The starting design was a 66-residue minibinder, modelled against a Rid family hydrolase from Rhodococcus hoagii.

Target sequence: MSVPVIPAGMEHVYLHWHIAPAVRAGNFVICSGVLGQHPDGTVPSDPAAQFVLAFENLERVLAAAGAVLAQVVELVTFHTDLEGDLGSFTTIKEQFIRQPYPAWTAVGVTRLGAGSIVPPRVEMKATAYLVDTPWPLSSTP

Starting binder: RESPAERVERYLSRRFAPHGYNVRIIDFGEEDGYYEFIVIITDENGEDEEEFLFAIAAAELDKLER

Co-folded model of the target and the binder:
């Protein structure tokens, strides 16, 4: 019981690369990895701007799938310079990710993306759960 | 005038036809500022049916390329 979700403007990801931008599987939204890149594939040279853009891109994919960042229960981030970027990345992450906090794993990798003059520094893979409310819980019935 | 489903079906048909797919919208809804369309695609023989959801922000529907 799962269905691909294609946000407007991402048809080529599905048609050409055979990647679902997100999959809705029951109450879960499982996103493909998201880069801090503009629609034309360019990547901001300022790492902070890139990290902000990565969260904004993730937000757009989640919204298309019926979710918000507050519903993310697991976040995996891949970093080409984990040691050098973790401080600034964490600071920016706190601007987007509030309690209840997701499970988070950060991993160092050699390379992300391809073809960009400025190579991506981060890729984010999120899983959201649709029926839970964000902390603090206040919804009735 | 053109319904949201008719507009999306035309848009997706243009993008999917070069890949050998026929497109049909069988239902849609709006929630939290987004339209979600249930899309069925089939190959040129009307076989190999696949389903996916196409989602677009309600504010962007009128901007959808014709």
């Amino acid at each position: 019981m799962s269905v691909p979700v294609i946000p407007a403007g991402m048809e080529h990801v599905y048609l050409h690369w055979h990647i679902a931008p997100a999959v809705r599987a029951g109450n879960f939204v499982i996103c493909s990895g998201v880069l801090g890149q503009h629609p034309d594939g360019t990547v901001p040279s300022d790492p902070a701007a890139q990290f902000v853009l990565a969260f904004e891109n993730l937000e757009r994919v989640l919204a298309a799938a019926g979710a918000v960042l507050a519903q993310v229960v697991e976040l995996v981030t891949f970093h080409t310079d984990l040691e050098g970027d973790l401080g600034s990345f964490t600071t920016i992450k706190e601007q987007f990710i509030r309690q209840p906090y997701p499970a988070w794993t950060a991993v160092g990798v050699t390379r992300l993306g391809a073809g960009s003059i400025v190579p991506p520094r981060v890729e984010m893979k999120a899983t959201a759960y649709l029926v839970d409310t964000p902390w603090p819980l206040s919804s009735t019935p | 005038r053109e319904s949201p489903a008719e507009r999306v079906e035309r848009y997706l048909s243009r993008r999917f036809a070069p890949h050998g797919y026929n497109v049909r919208i069988i239902d849609f809804g709006e929630e939290d500022g987004y339209y979600e369309f249930i899309v069925i695609i089939t190959d040129e023989n009307g076989e190999d049916e696949e389903e996916f959801l196409f989602a677009i922000a309600a504010a962007e529907l009128d901007k959808l390329e014709r």

The binder's third strand ran alongside the target's N-terminal segment, with L53 and A55 forming backbone hydrogen bonds to target P4, I6 and A8. The side chains of binder residues 52 to 56 added packing, and E50 hydrogen-bonded to target Y14. On the binder's first helix, Y11 and F16 met target E11, while F16, H19 and the nearby strand residue Y21 gathered around target L15. On its second strand, Y34 rested against target A63 and A64, and E36 formed a salt bridge with target R24.

All structures here were predicted, and every binding outcome was computed from them rather than measured. Each round began from the parent sequence, the best design up to that point. Residues belong to the binder unless assigned to the target.

## Round 1: R15W

The R15W variant, set against the parent sequence, was a weaker predicted binder and was dropped. R15, on the first helix, had only grazed target L15. Tryptophan lay against target E11, H12 and L15, but Y21 lost its own contact with target L15. The large ring may have disturbed existing packing, a reminder that added contact need not help.

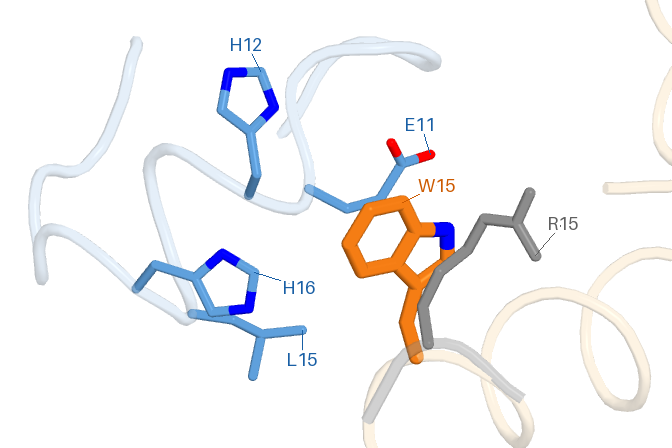
R15W beside target E11, H12, L15 and H16, with the old side chain in gray, the new one in orange and target residues in blue. In every panel, a dashed line is a polar contact in that particular model; a bond that most other predictions lack is treated as absent in the text.

## Round 2: F16V

According to the prediction, the F16V variant bound far worse than the parent sequence, which was retained. Phenylalanine had spanned target E11 and L15. Valine reached only the leucine, and Y21 again lost its contact there. Valine was probably too short to cover this face of the target helix.

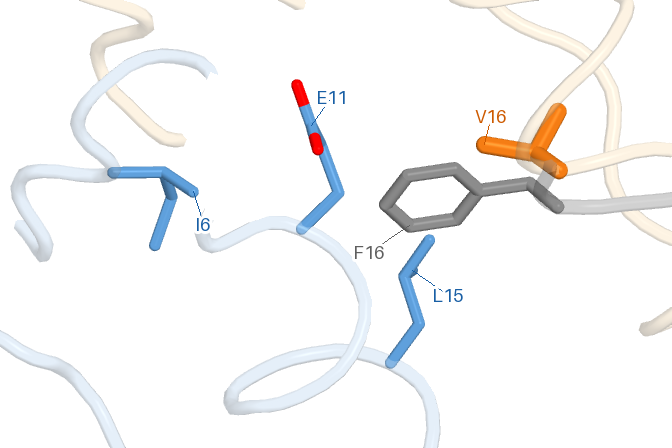
F16V near target I6, E11 and L15.

## Round 3: Y34F

With Y34F, the modelled complex seemed about as tightly bound, and the edit was not kept. Either ring rested on target A63 and A64, suggesting that the tyrosine hydroxyl contributed little against these small nonpolar residues.

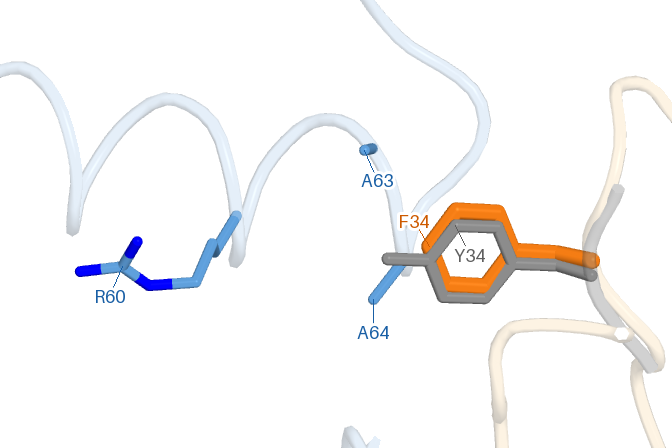
Y34F beside target R60, A63 and A64.

## Round 4: F16W, Y34F, E36D, F52S

Together, F16W, Y34F, E36D and F52S pushed predicted binding sharply downward and were discarded. The variant could not be placed reliably on the target, so its contacts were unknown. Aspartate might have fallen short of target R24, and serine offered little to cover target P4 and I6, but no single edit could be blamed.

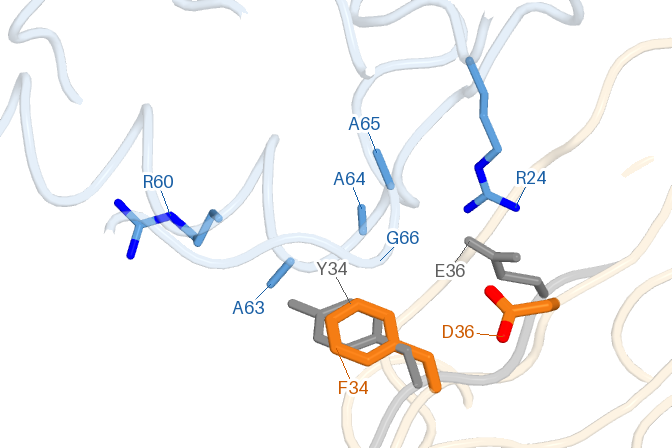
Y34F and E36D near target R24, A63 and A64, with the variant laid onto the parent's pose.

## Round 5: L53F

Once the binder acquired L53F, the complex was predicted to be much less stable, so leucine stayed. L53 had fitted against target V3 and V5 within the strand pairing. Phenylalanine left target V3 and reached target R24, A64 and A65. The backbone bonds to target I6 disappeared, as did the E36 salt bridge, suggesting that the ring's bulk pried the pairing partly open.

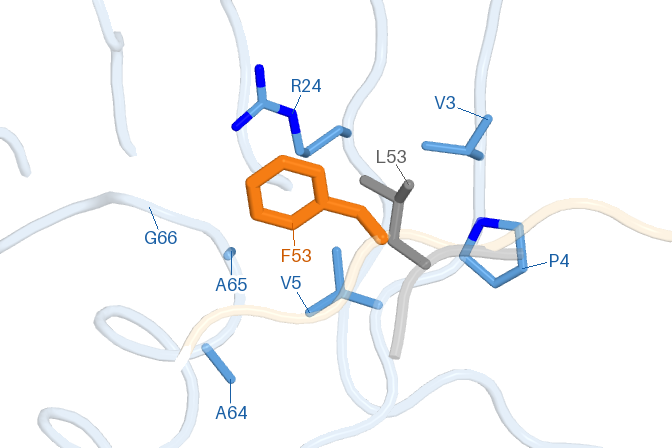
L53F among target V3, V5, R24, A64 and A65.

## Round 6: E36M

The E36M variant's predicted grip was hardly tighter or looser than before, and the parent sequence stood. Methionine gave up the salt bridge to target R24 and settled against target A65, W135 and P136, while I38 also reached the proline. Nonpolar packing apparently made up for the lost charge pair.

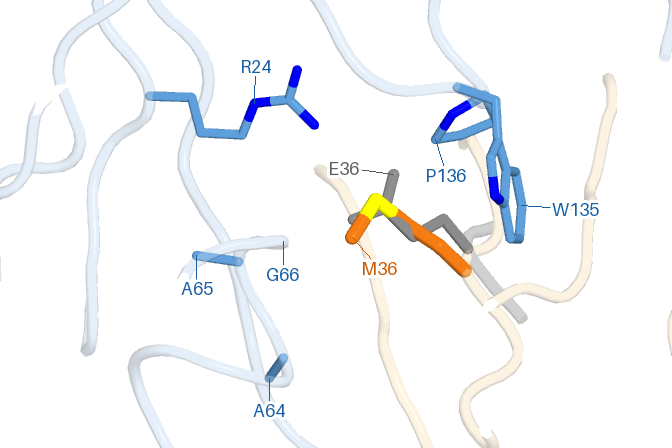
E36M near target R24, A65, W135 and P136.

## Round 7: L53I

Set against the parent sequence, the L53I variant was a stronger predicted binder, and it became the new parent. Isoleucine kept the same contacts with target V3 and V5 and the same backbone bonds to target P4 and I6, so contacts did not explain the gain. Side chains branched at the beta carbon favor strand conformations, which may have steadied the pairing.

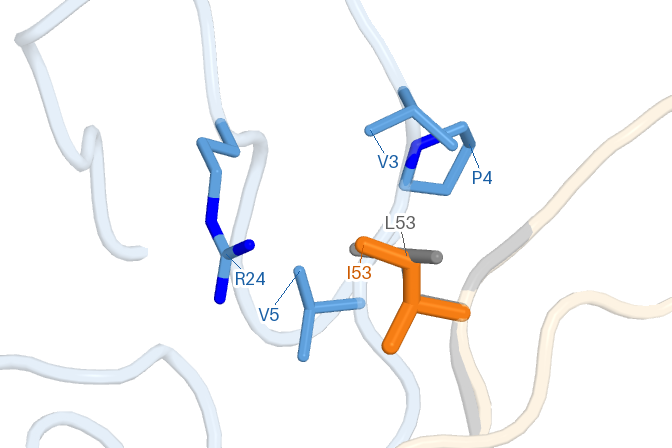
L53I beside target V3, P4, V5 and R24.

## Round 8: F52I

The F52I variant was predicted to bind much like the parent sequence and was not adopted. Isoleucine preserved the third strand's contacts with target P4 and I6 and also touched target Y14. This hydrophobic patch did not appear to require an aromatic partner.

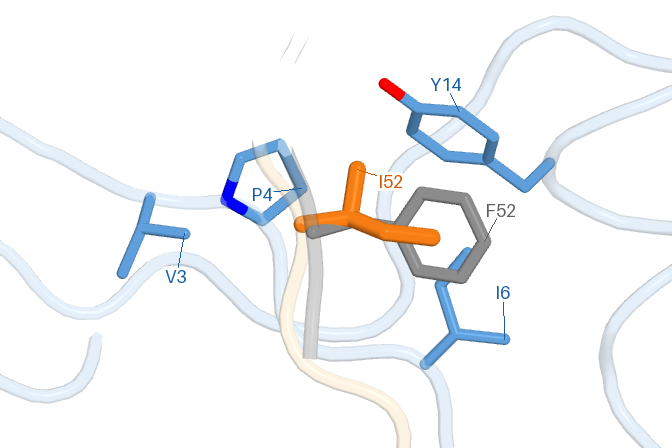
F52I beside target P4, I6 and Y14.

## Round 9: F54G

With F54G, the modelled complex seemed far more loosely bound, and the edit was rejected. F54 had lain against target A8 and E11, whereas glycine made no lasting contact. The backbone bond from A55 to target I6 also went, along with the E36 salt bridge and Y34's contact with target A64. Lost packing and a more flexible strand could both have contributed.

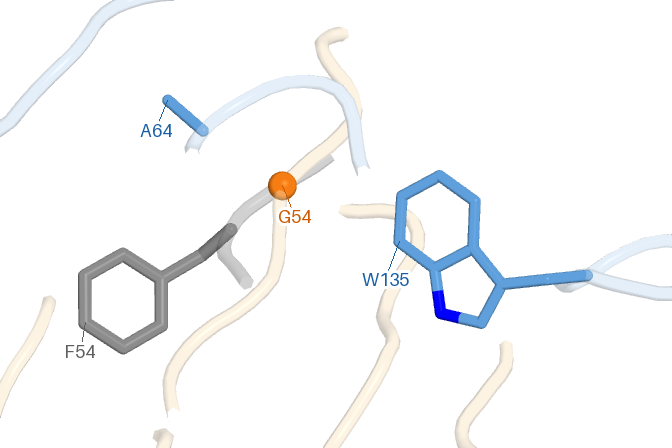
F54G with target A64 and W135, the old binder laid onto the new pose.

## Round 10: Y34R, E36Q, E50R, F54A

As a group, Y34R, E36Q, E50R and F54A drove computed binding steeply downward and were not kept. R34 retained only target A63, and Q36 exchanged the salt bridge for a hydrogen bond to the backbone of target A64. R50 lost the bond to target Y14, while the binder's A54 merely brushed target I6. Removing the F54 ring echoed round 9, though its share of the loss was not isolated.

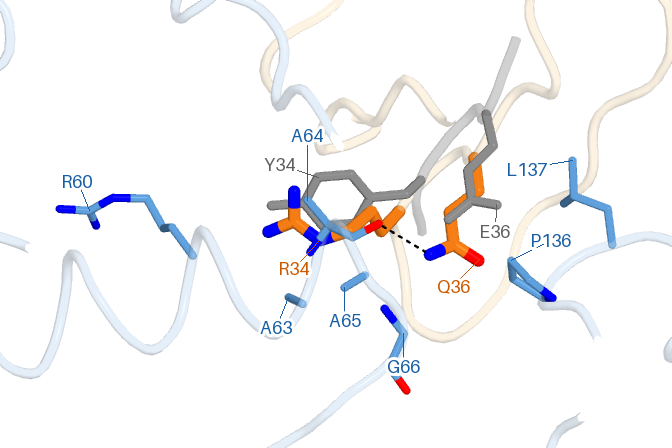
E36Q and Y34R near target R60, A63, A64 and A65.

## Round 11: I53W

When the binder acquired I53W, the predicted complex became much less stable, so isoleucine stayed. Tryptophan preserved this position's contacts and backbone bonds and added target W135. However, Y34 lost target A64 and the E36 salt bridge broke. As with phenylalanine, a large ring here seemed to unsettle the neighboring interface.

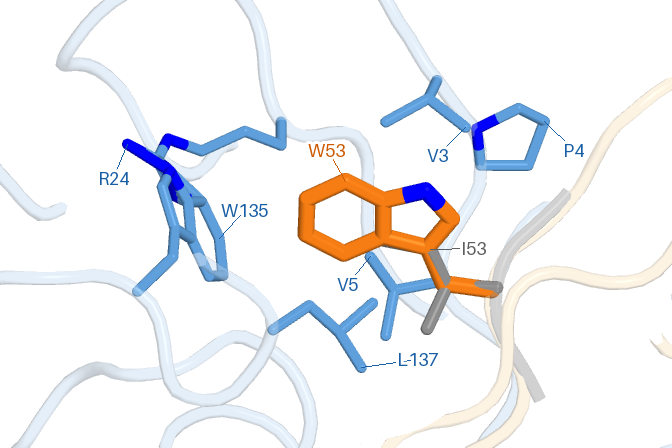
I53W among target V3, V5, R24 and W135.

## Round 12: E50I, F52R, I53Y, A55I

With E50I, F52R, I53Y and A55I, the variant's computed grip was far looser than before, and it was set aside. No trustworthy arrangement of the complex emerged, leaving no new contacts to interpret. All the edits lay on the third strand and may jointly have disrupted its pairing with the target.

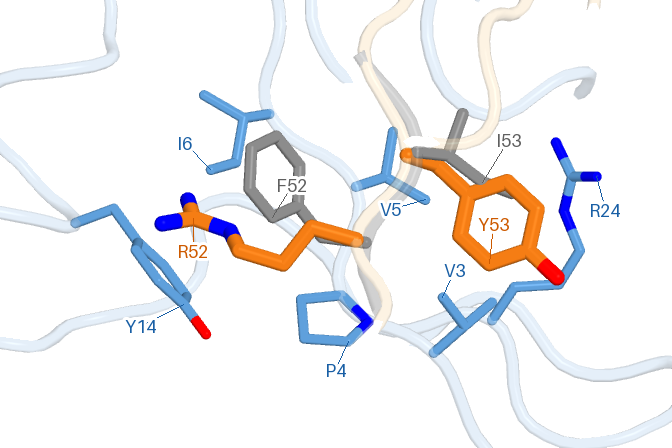
I53Y and F52R near target V3, P4, V5, I6 and Y14, with the variant laid onto the parent's pose.

## Round 13: H19Y, G29R, F52I, I56V

The variant carrying H19Y, G29R, F52I and I56V was a stronger predicted binder than the parent sequence, and all four edits were carried forward. Y19 extended the helix's coverage from target L15 to target H16. On the first strand, where glycine had made no lasting contact, R29 reached target W135, despite lying near the similarly charged target R24. I52 added target Y14, V56 kept target A8, and the unedited I38 gained target W135 and P136.

F52I alone had been neutral, so the gain probably involved the other edits or their combination, perhaps by broadening the interface.

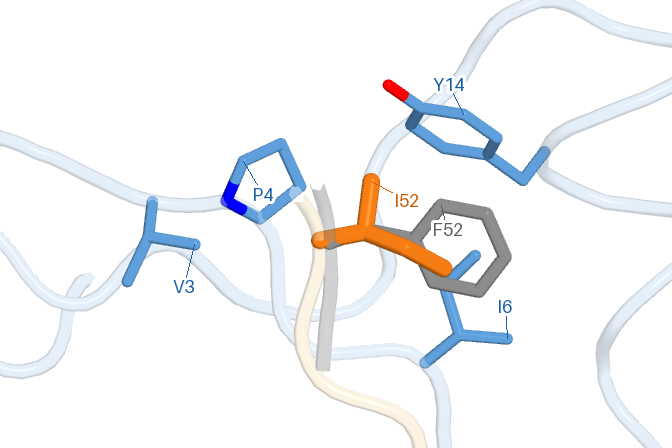
F52I with target V3, P4, I6 and Y14.

## Round 14: F16W

According to the prediction, the F16W variant bound about as well as the parent sequence, which was retained. F16 by now touched only target L15. Tryptophan added target I6 and E11, but Y19 lost target H16 and Y21 lost target L15. The gains and losses plausibly cancelled.

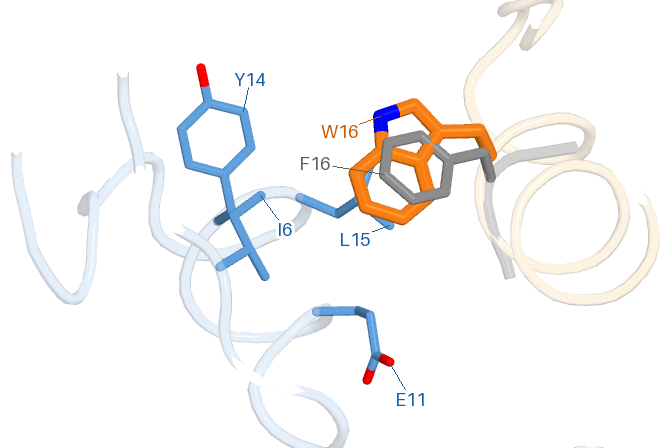
F16W beside target I6, E11, Y14 and L15.

## Round 15: R29A, Y34E, I53M, F54I

Collectively, R29A, Y34E, I53M and F54I pushed predicted binding downward and were dropped. A29 no longer reached target W135, E34 only skimmed target A64, M53 lost target V3, and I54 kept target I6 but lost target A8 and E11. The E36 salt bridge and the I38 contacts also vanished. Packing thinned too widely to single out one cause.

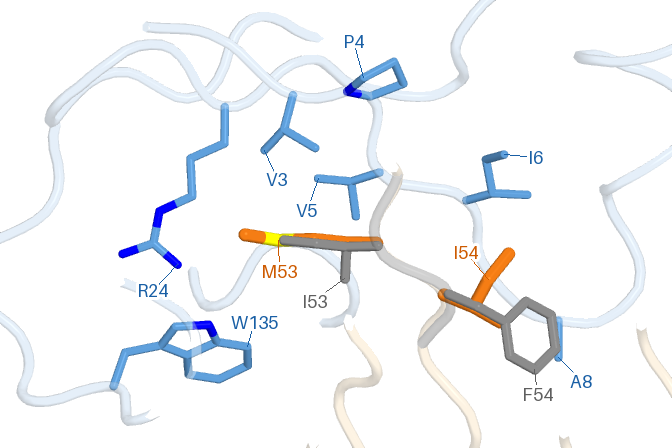
I53M and F54I near target V3, V5, I6 and A8.

## Round 16: E36R

With E36R, the modelled complex was more stable, and the edit was kept. Arginine maintained contact with target W135 but replaced the salt bridge with hydrogen bonds to the backbone of target A63 and A64. These residues lie near a helix's C-terminal end, where exposed carbonyl oxygens suit a positively charged donor. R29 also no longer sat close to target R24, which may have eased repulsion.

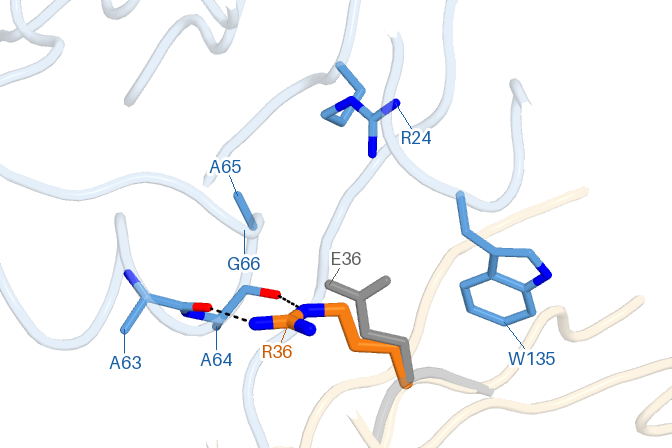
E36R beside target R24, A63, A64 and W135.

## What the predictions favored

The best design combined H19Y, G29R, E36R, F52I, L53I and I56V. It was predicted to bind far better than the starting design, and its interface was modelled with confidence.

Final binder: RESPAERVERYLSRRFAPYGYNVRIIDFREEDGYYRFIVIITDENGEDEEEIIFAVAAAELDKLER

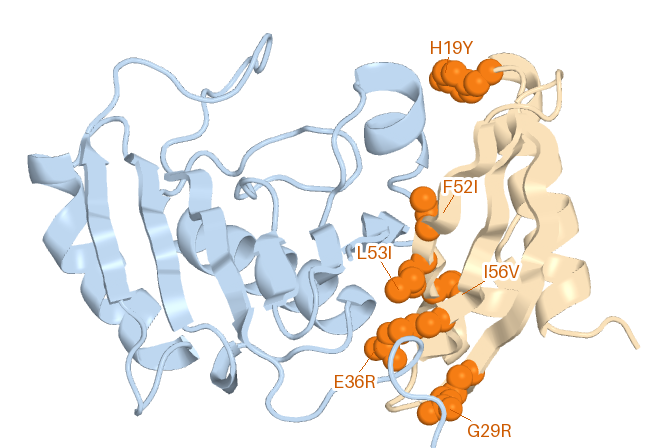
The whole final complex, with the target in pale blue, the binder in pale orange and side chains that differ from the start as orange spheres.

The predictions favored an intact backbone pairing between binder positions 53 and 55 and the target's N-terminal segment. Along that strand, they preferred isoleucine at 53 against target V3 and V5, phenylalanine at 54, and a hydrophobic residue at 52, either phenylalanine or isoleucine.

Around this core, they favored an aromatic at 16, with tyrosines at 19 and 21 completing the cover of target L15 in the best design. Tyrosine or phenylalanine suited 34. Arginine did best at 36, bonding to the end of the target helix and joining R29 and I38 at target W135, so the original salt bridge was replaceable.

They disfavored large rings at 53, tryptophan at 15, and small side chains at 16 or 54. A new contact was generally of no predicted benefit when it displaced packing or backbone bonds nearby.